Client: Which surface of the target, an archaeal PUA domain-containing protein, does this nanobody cover?

Consultant: A patch of helices, strands and loops that mixes charged and nonpolar side chains. Every structure and outcome here is computed, and no affinity is measured.

Client: The target sequence is MSAKRRYPLRDSTVREIIKELSPKFGDKIKDIFGKLVEIAELENGAEVIISDGEPILVRTEEEIFPLIPAARSLPLKRVTIDMGAVGPITDGADVMAPGVVDANEEIAPGEIVGIEDERHHKLLALGIALREGSSLPGERGKAIKNLHHVGDEFWDLLKIL

The starting nanobody is QVQLVESGGGLVQAGGSLRLSCAASGFISSLTETYWYRQAPGKEREWVAAISRLGSFERYADSVKGRFTISRDNAKNTVYLQMNSLKPEDTAVYYCNVDDDGLFGGAISYWGQGTQVTVSA

This is the structural model for those sequences.
Amino acid sequence: MSAKRRYPLRDSTVREIIKELSPKFGDKIKDIFGKLVEIAELENGAEVIISDGEPILVRTEEEIFPLIPAARSLPLKRVTIDMGAVGPITDGADVMAPGVVDANEEIAPGEIVGIEDERHHKLLALGIALREGSSLPGERGKAIKNLHHVGDEFWDLLKIL
Amino acid sequence: QVQLVESGGGLVQAGGSLRLSCAASGFISSLTETYWYRQAPGKEREWVAAISRLGSFERYADSVKGRFTISRDNAKNTVYLQMNSLKPEDTAVYYCNVDDDGLFGGAISYWGQGTQVTVSA
């Protein structure tokens, strides 16, 4: 996976992106944008936003979301998974309700959330909540759709850009 | 290479305060977090707090919320943990940790040697 084109964005375009993202990620989204903001157009049609040499965001046809390093600086609501769920999640599996140890109760269905492990509380994945926060722990069923995780194709972009 | 050095530990009476420092040398990505963990004798290491290097996004374990404050000084490449209203249960070796998961494809985890905090009754 390589970039077809990579070029700087105008300040006005950066401001428009920040405005688009603020409803989803809060006003702190502006803090992940540095002095030089670039865009890389990938062969698969996805776009990567790069700030001061660091990839921070991916835009696909369906979603725009932060890459995990940048997501650490955002006030995403978090869901804590047990250590047994870490392997499957880093292999791309959705989070099942039995694997959820704790969740922010204010999470809404459809919200992009951070997924962290219960031992070290490190961000391992981003996902789309399929239930409200109080219902994420449970005995059965999918709780969170896996959107982006350490070790996925987007994670690999961090190595080559 | 990143090296982390914790300092500021010591002996303090219950109800007292300490400020720990985690000084880093070497390059640290602007997109990482700095973590504090602690380990009491006979217990597993537990997470205490984290702070993003960008912005002011701070997280705390429930056991320390309202008593501990994490902060940073990026110019000095240092993260602080202000610990107030200390309890004997806070007695532990405190470690700072930084992951560097940018350029080399896998997370590289840097740990300091730790600083002892002892809270007497």

Numbering is sequential along each chain, not an antibody scheme. Each round alters the parent sequence, the best binder so far. In CDR1, S30 grazes target E54. Is S30R likely to gain or lose affinity?

Consultant: Likely to gain, and it becomes the parent sequence. R30 hydrogen-bonds to target S51 and the backbone of target I32, probably reaching partners too distant for serine.

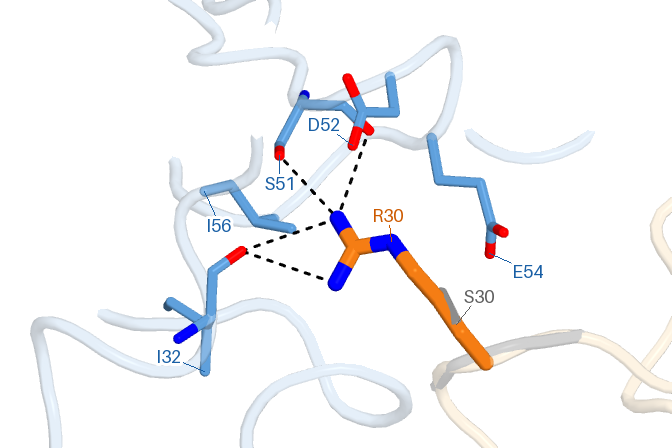
S30R near target I32, S51 and E54, with the old side chain gray, the new one orange and target residues blue. Each close-up shows one of several predicted models, with close polar atoms joined by dashes; a bond that most other predictions lack is treated as absent in the text.

Client: T32 in CDR1 just brushes target R72. Does T32D leave affinity intact?

Consultant: No, predicted affinity drops sharply, and no reliable pose emerges. A nearby arginine evidently doesn't guarantee that an acid will suit; that faint contact leaves the loss unexplained.

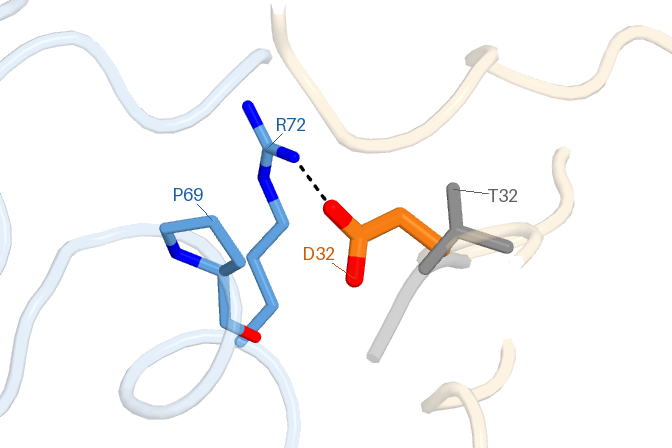
T32D near target P69 and R72.

Client: Imagine R30L, replacing the arginine bonded to target S51 and I32. How would affinity compare?

Consultant: Far lower in the prediction, with no convincing placement. Leucine's side chain cannot hydrogen-bond, whereas serine's and arginine's can, so this position seems to need polarity.

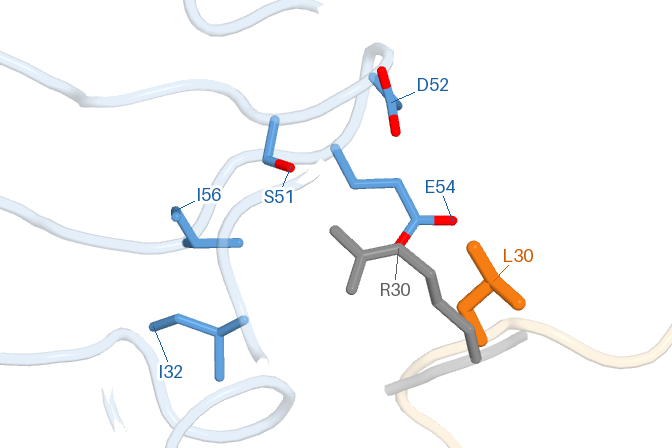
R30L near target I32, S51 and E54.

Client: N97 in CDR3 hydrogen-bonds to target K122. How would a binder carrying N97P fare?

Consultant: Likely far worse, and its position on the target becomes uncertain. Proline removes the amide that accepts lysine's hydrogen bond and may distort the base of CDR3.

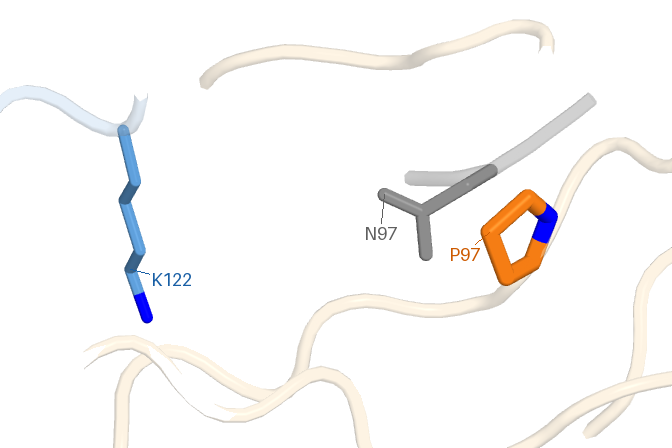
N97P beside target K122.

Client: S52 in CDR2 rests against target S73. Would S52M gain or lose affinity?

Consultant: It is predicted to lose heavily, with no trustworthy pose. Methionine may be too long for the space beside that target helix.

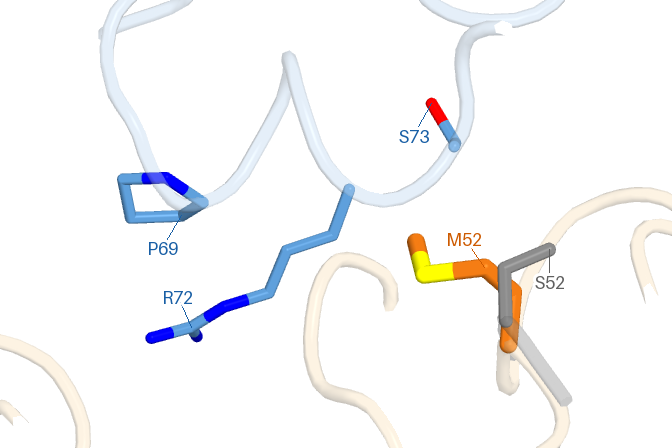
S52M near target R72 and S73.

Client: F57 in CDR2 lies against target L74 and P75. Does affinity survive F57K?

Consultant: No, computed affinity falls steeply, and the docking is unreliable. A charged lysine is presumably a poor partner for that nonpolar patch.

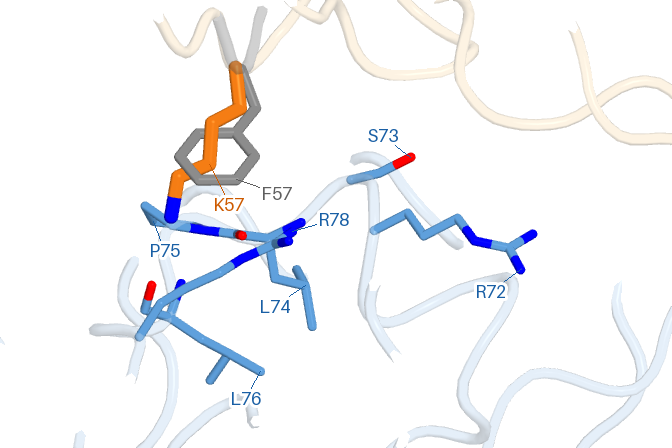
F57K, laid onto the earlier design's pose, near target L74, P75 and R78.

Client: Y35 in CDR1 leans on target K122. How would a version differing only by Y35A compare?

Consultant: Much lower predicted affinity. A35 keeps no stable contact, and binder L54 leaves target I32. The ring probably supports lysine's hydrocarbon stem and helps seat the binder.

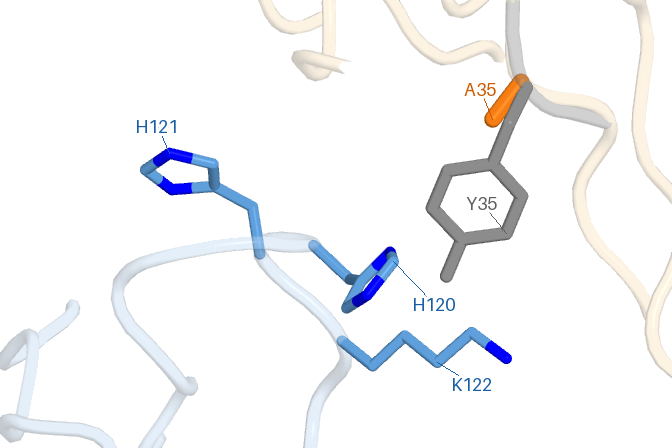
Y35A near target H120, H121 and K122.

Client: Were the binder to carry Y35P, replacing that same ring against target K122, how would it fare?

Consultant: Likely worse than the parent sequence. P35 also lacks a lasting contact, and binder D99 stops nestling against target K122. Both replacements seem too short to do tyrosine's job.

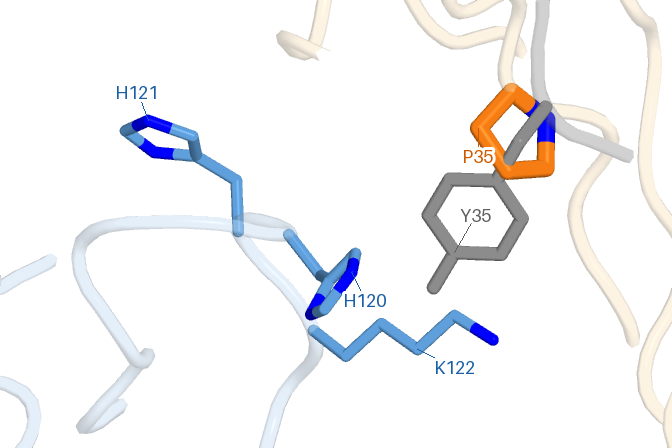
Y35P near target H120, H121 and K122.

Client: Back at S52, against target S73, is S52T likely to gain or lose?

Consultant: Likely neither; affinity probably holds, and the parent sequence stays. T52 meets target R72, while binder E33 loses that contact. Taken with methionine, this suggests room for only a small side chain.

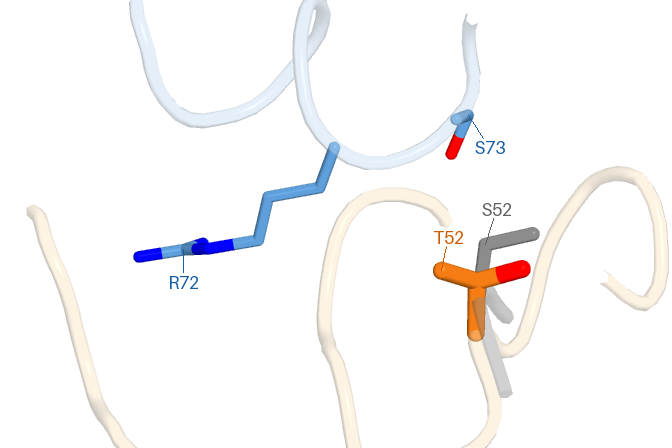
S52T beside target R72 and S73.

Client: L31 in CDR1 sits against target E54, P69 and A70. Does L31M preserve affinity?

Consultant: No, the modelled drop is large. M31 retains only target E54, and binder S29 and R30 lose their hydrogen bonds, although binder S56 now meets target K28. Leucine's branched shape may hold CDR1 in register.

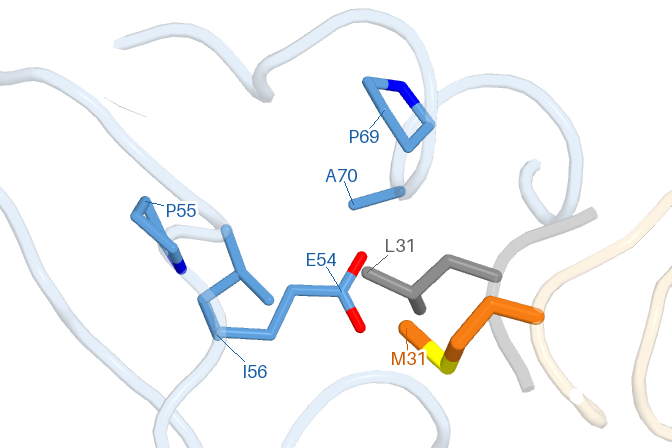
L31M near target E54, P69 and A70.

Client: S56 in CDR2 hardly reaches target K28. Imagine S56R: how does affinity compare?

Consultant: It is expected to be far lower, and no dependable pose appears. Added bulk or repulsion from that lysine could be responsible.

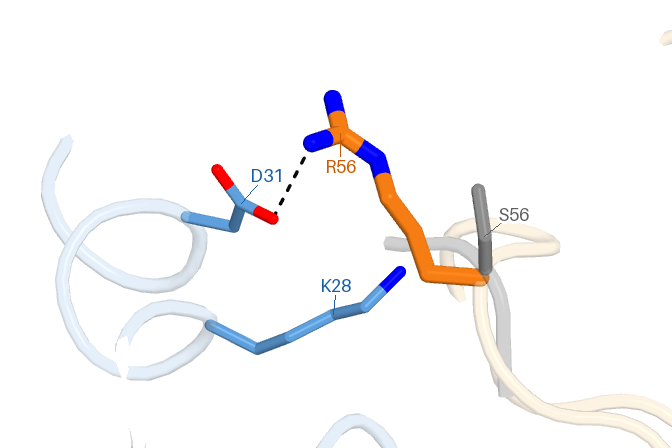
S56R near target K28 and D31.

Client: D101 in CDR3 forms a salt bridge with target R72 and touches target W155. How would D101M fare?

Consultant: Likely on par, so it isn't kept. M101 trades those contacts for one with target P69. Nonpolar packing may compensate, making the salt bridge look dispensable.

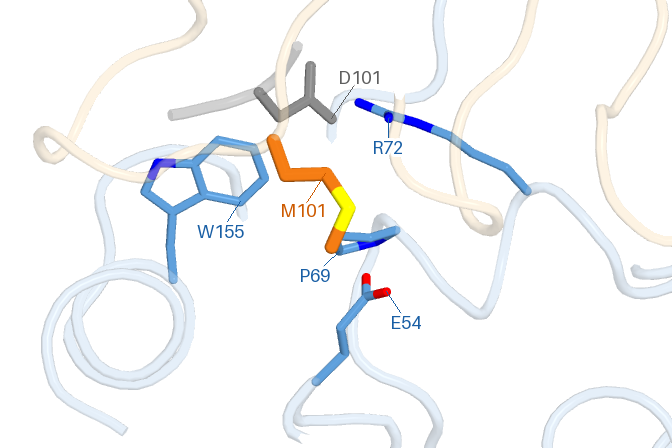
D101M near target P69, R72 and W155.

Client: G55 in CDR2 skims target D31. Would G55N gain or lose affinity?

Consultant: Likely gain, and it joins S30R in the parent sequence. N55 lies against target D31 and hydrogen-bonds to it and to the backbone of target S73, while binder R30 gains a salt bridge with target E54. The amide plausibly ties together two helices that glycine cannot bridge.

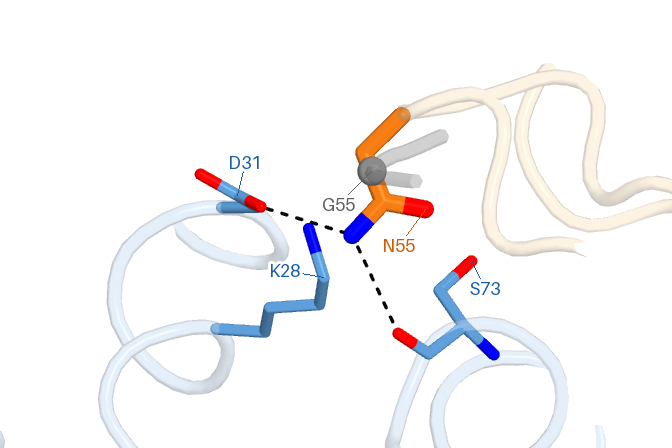
G55N near target K28, D31 and S73.

Client: F57 now touches target P75, and D101 still meets target R72 and W155. Does F57L+D101Y leave affinity intact?

Consultant: Predicted affinity actually increases, so both carry forward. L57 contacts target K28, S73, L74 and P75, Y101 contacts target P69 and W155, and binder N55 settles against target S73. Broader packing may explain it, but neither substitution can be credited alone.

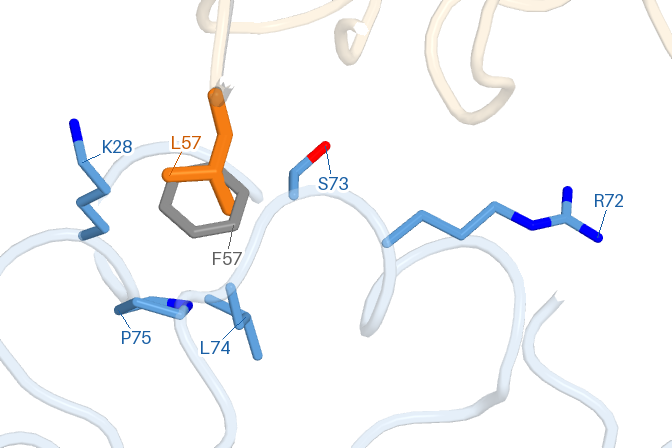
The F57L part of the pair, near target K28, S73, L74 and P75.

Client: G102 in CDR3 has no consistent target contact. How would a G102R version compare?

Consultant: Comparable predicted affinity, and it isn't adopted. R102 only grazes target E54 and L158, probably too lightly to matter.

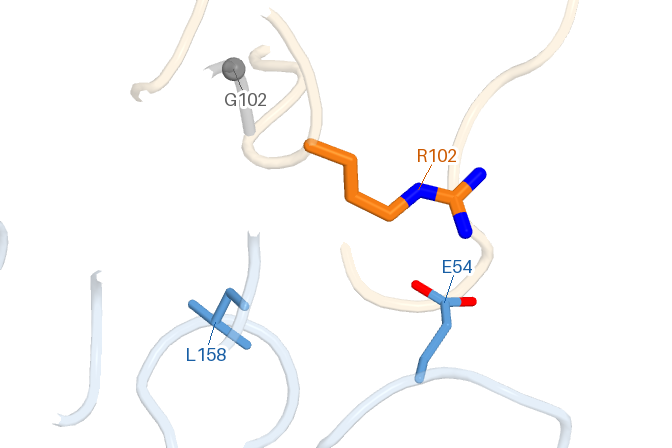
G102R near target E54 and L158, with the old binder laid onto the new pose.

Client: L57 touches target K28, S73, L74 and P75, while D99 in CDR3 rests on target K122 and forms a salt bridge with it. How would L57M+D99Y fare?

Consultant: Likely worse. M57 keeps leucine's partners, and Y99 lies against target R72 and K122 without the salt bridge. That lost charge pair is a suspect, though the substitutions aren't tested separately.

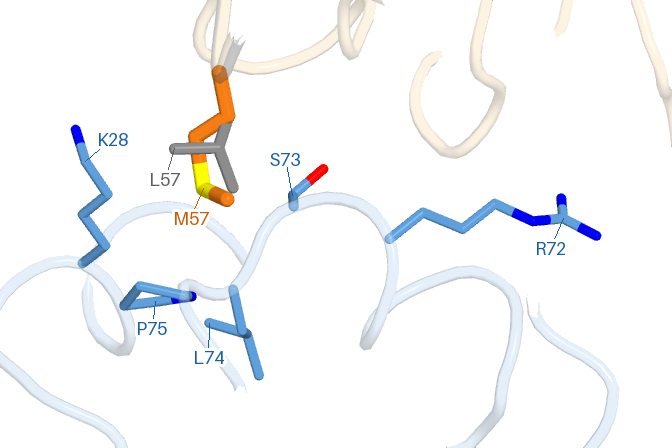
The L57M part of the pair, near target K28, S73, L74 and P75.

Client: S29 in CDR1 hydrogen-bonds to target E54. Is S29F likely to gain or lose?

Consultant: Likely to lose a great deal. F29 finds no stable contact, and binder R30 loses its bonds to target S51 and E54. New salt bridges, from binder R53 to target E54 and binder D99 to target R72, don't compensate. The small hydroxyl may help position its neighbour.

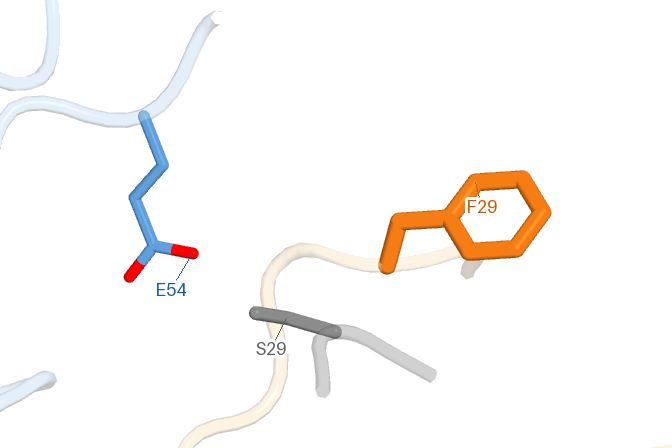
S29F near target E54.

Client: A107 in CDR3 has no regular partner on the target. Does A107P leave affinity intact?

Consultant: Yes, in the prediction, and the parent sequence stands. P107 touches target W155, apparently too small an addition to register.

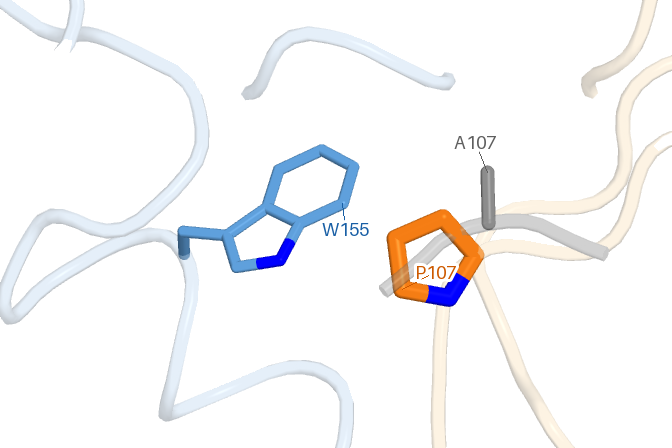
A107P beside target W155.

Client: Which design comes out best overall?

Consultant: S30R+G55N+F57L+D101Y, predicted to bind far better than the start, with a confidently modelled interface. Its sequence is QVQLVESGGGLVQAGGSLRLSCAASGFISRLTETYWYRQAPGKEREWVAAISRLNSLERYADSVKGRFTISRDNAKNTVYLQMNSLKPEDTAVYYCNVDDYGLFGGAISYWGQGTQVTVSA

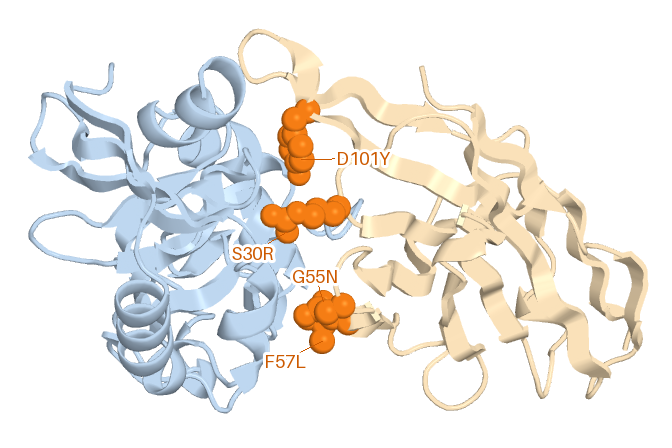
The final complex, with the target pale blue, the binder pale orange and the side chains that differ from the start as orange spheres.

Client: So what does this target want from a binder?

Consultant: In CDR1, the predictions favor a small hydroxyl at 29 and arginine at 30 facing target S51 and E54, with leucine at 31 against target P69 and A70. Around target K122, they favor tyrosine at 35, asparagine at 97 and probably aspartate at 99. In CDR2, they favor a small residue at 52 and an amide at 55 linking target D31 and S73. Leucine at 57, on target L74 and P75, is favored together with tyrosine at 101, on target P69 and W155. Binder Y37, W47 and R59 also meet the target's H120–H121 loop, but remain untested.

The predictions argue against hydrophobic replacements at 29 and 30, methionine at 31 or 52, aspartate at 32, positive charge at 56 or 57, a shortened side chain at 35 and proline at 97. Light extra contacts from 102 or 107 bring no expected gain.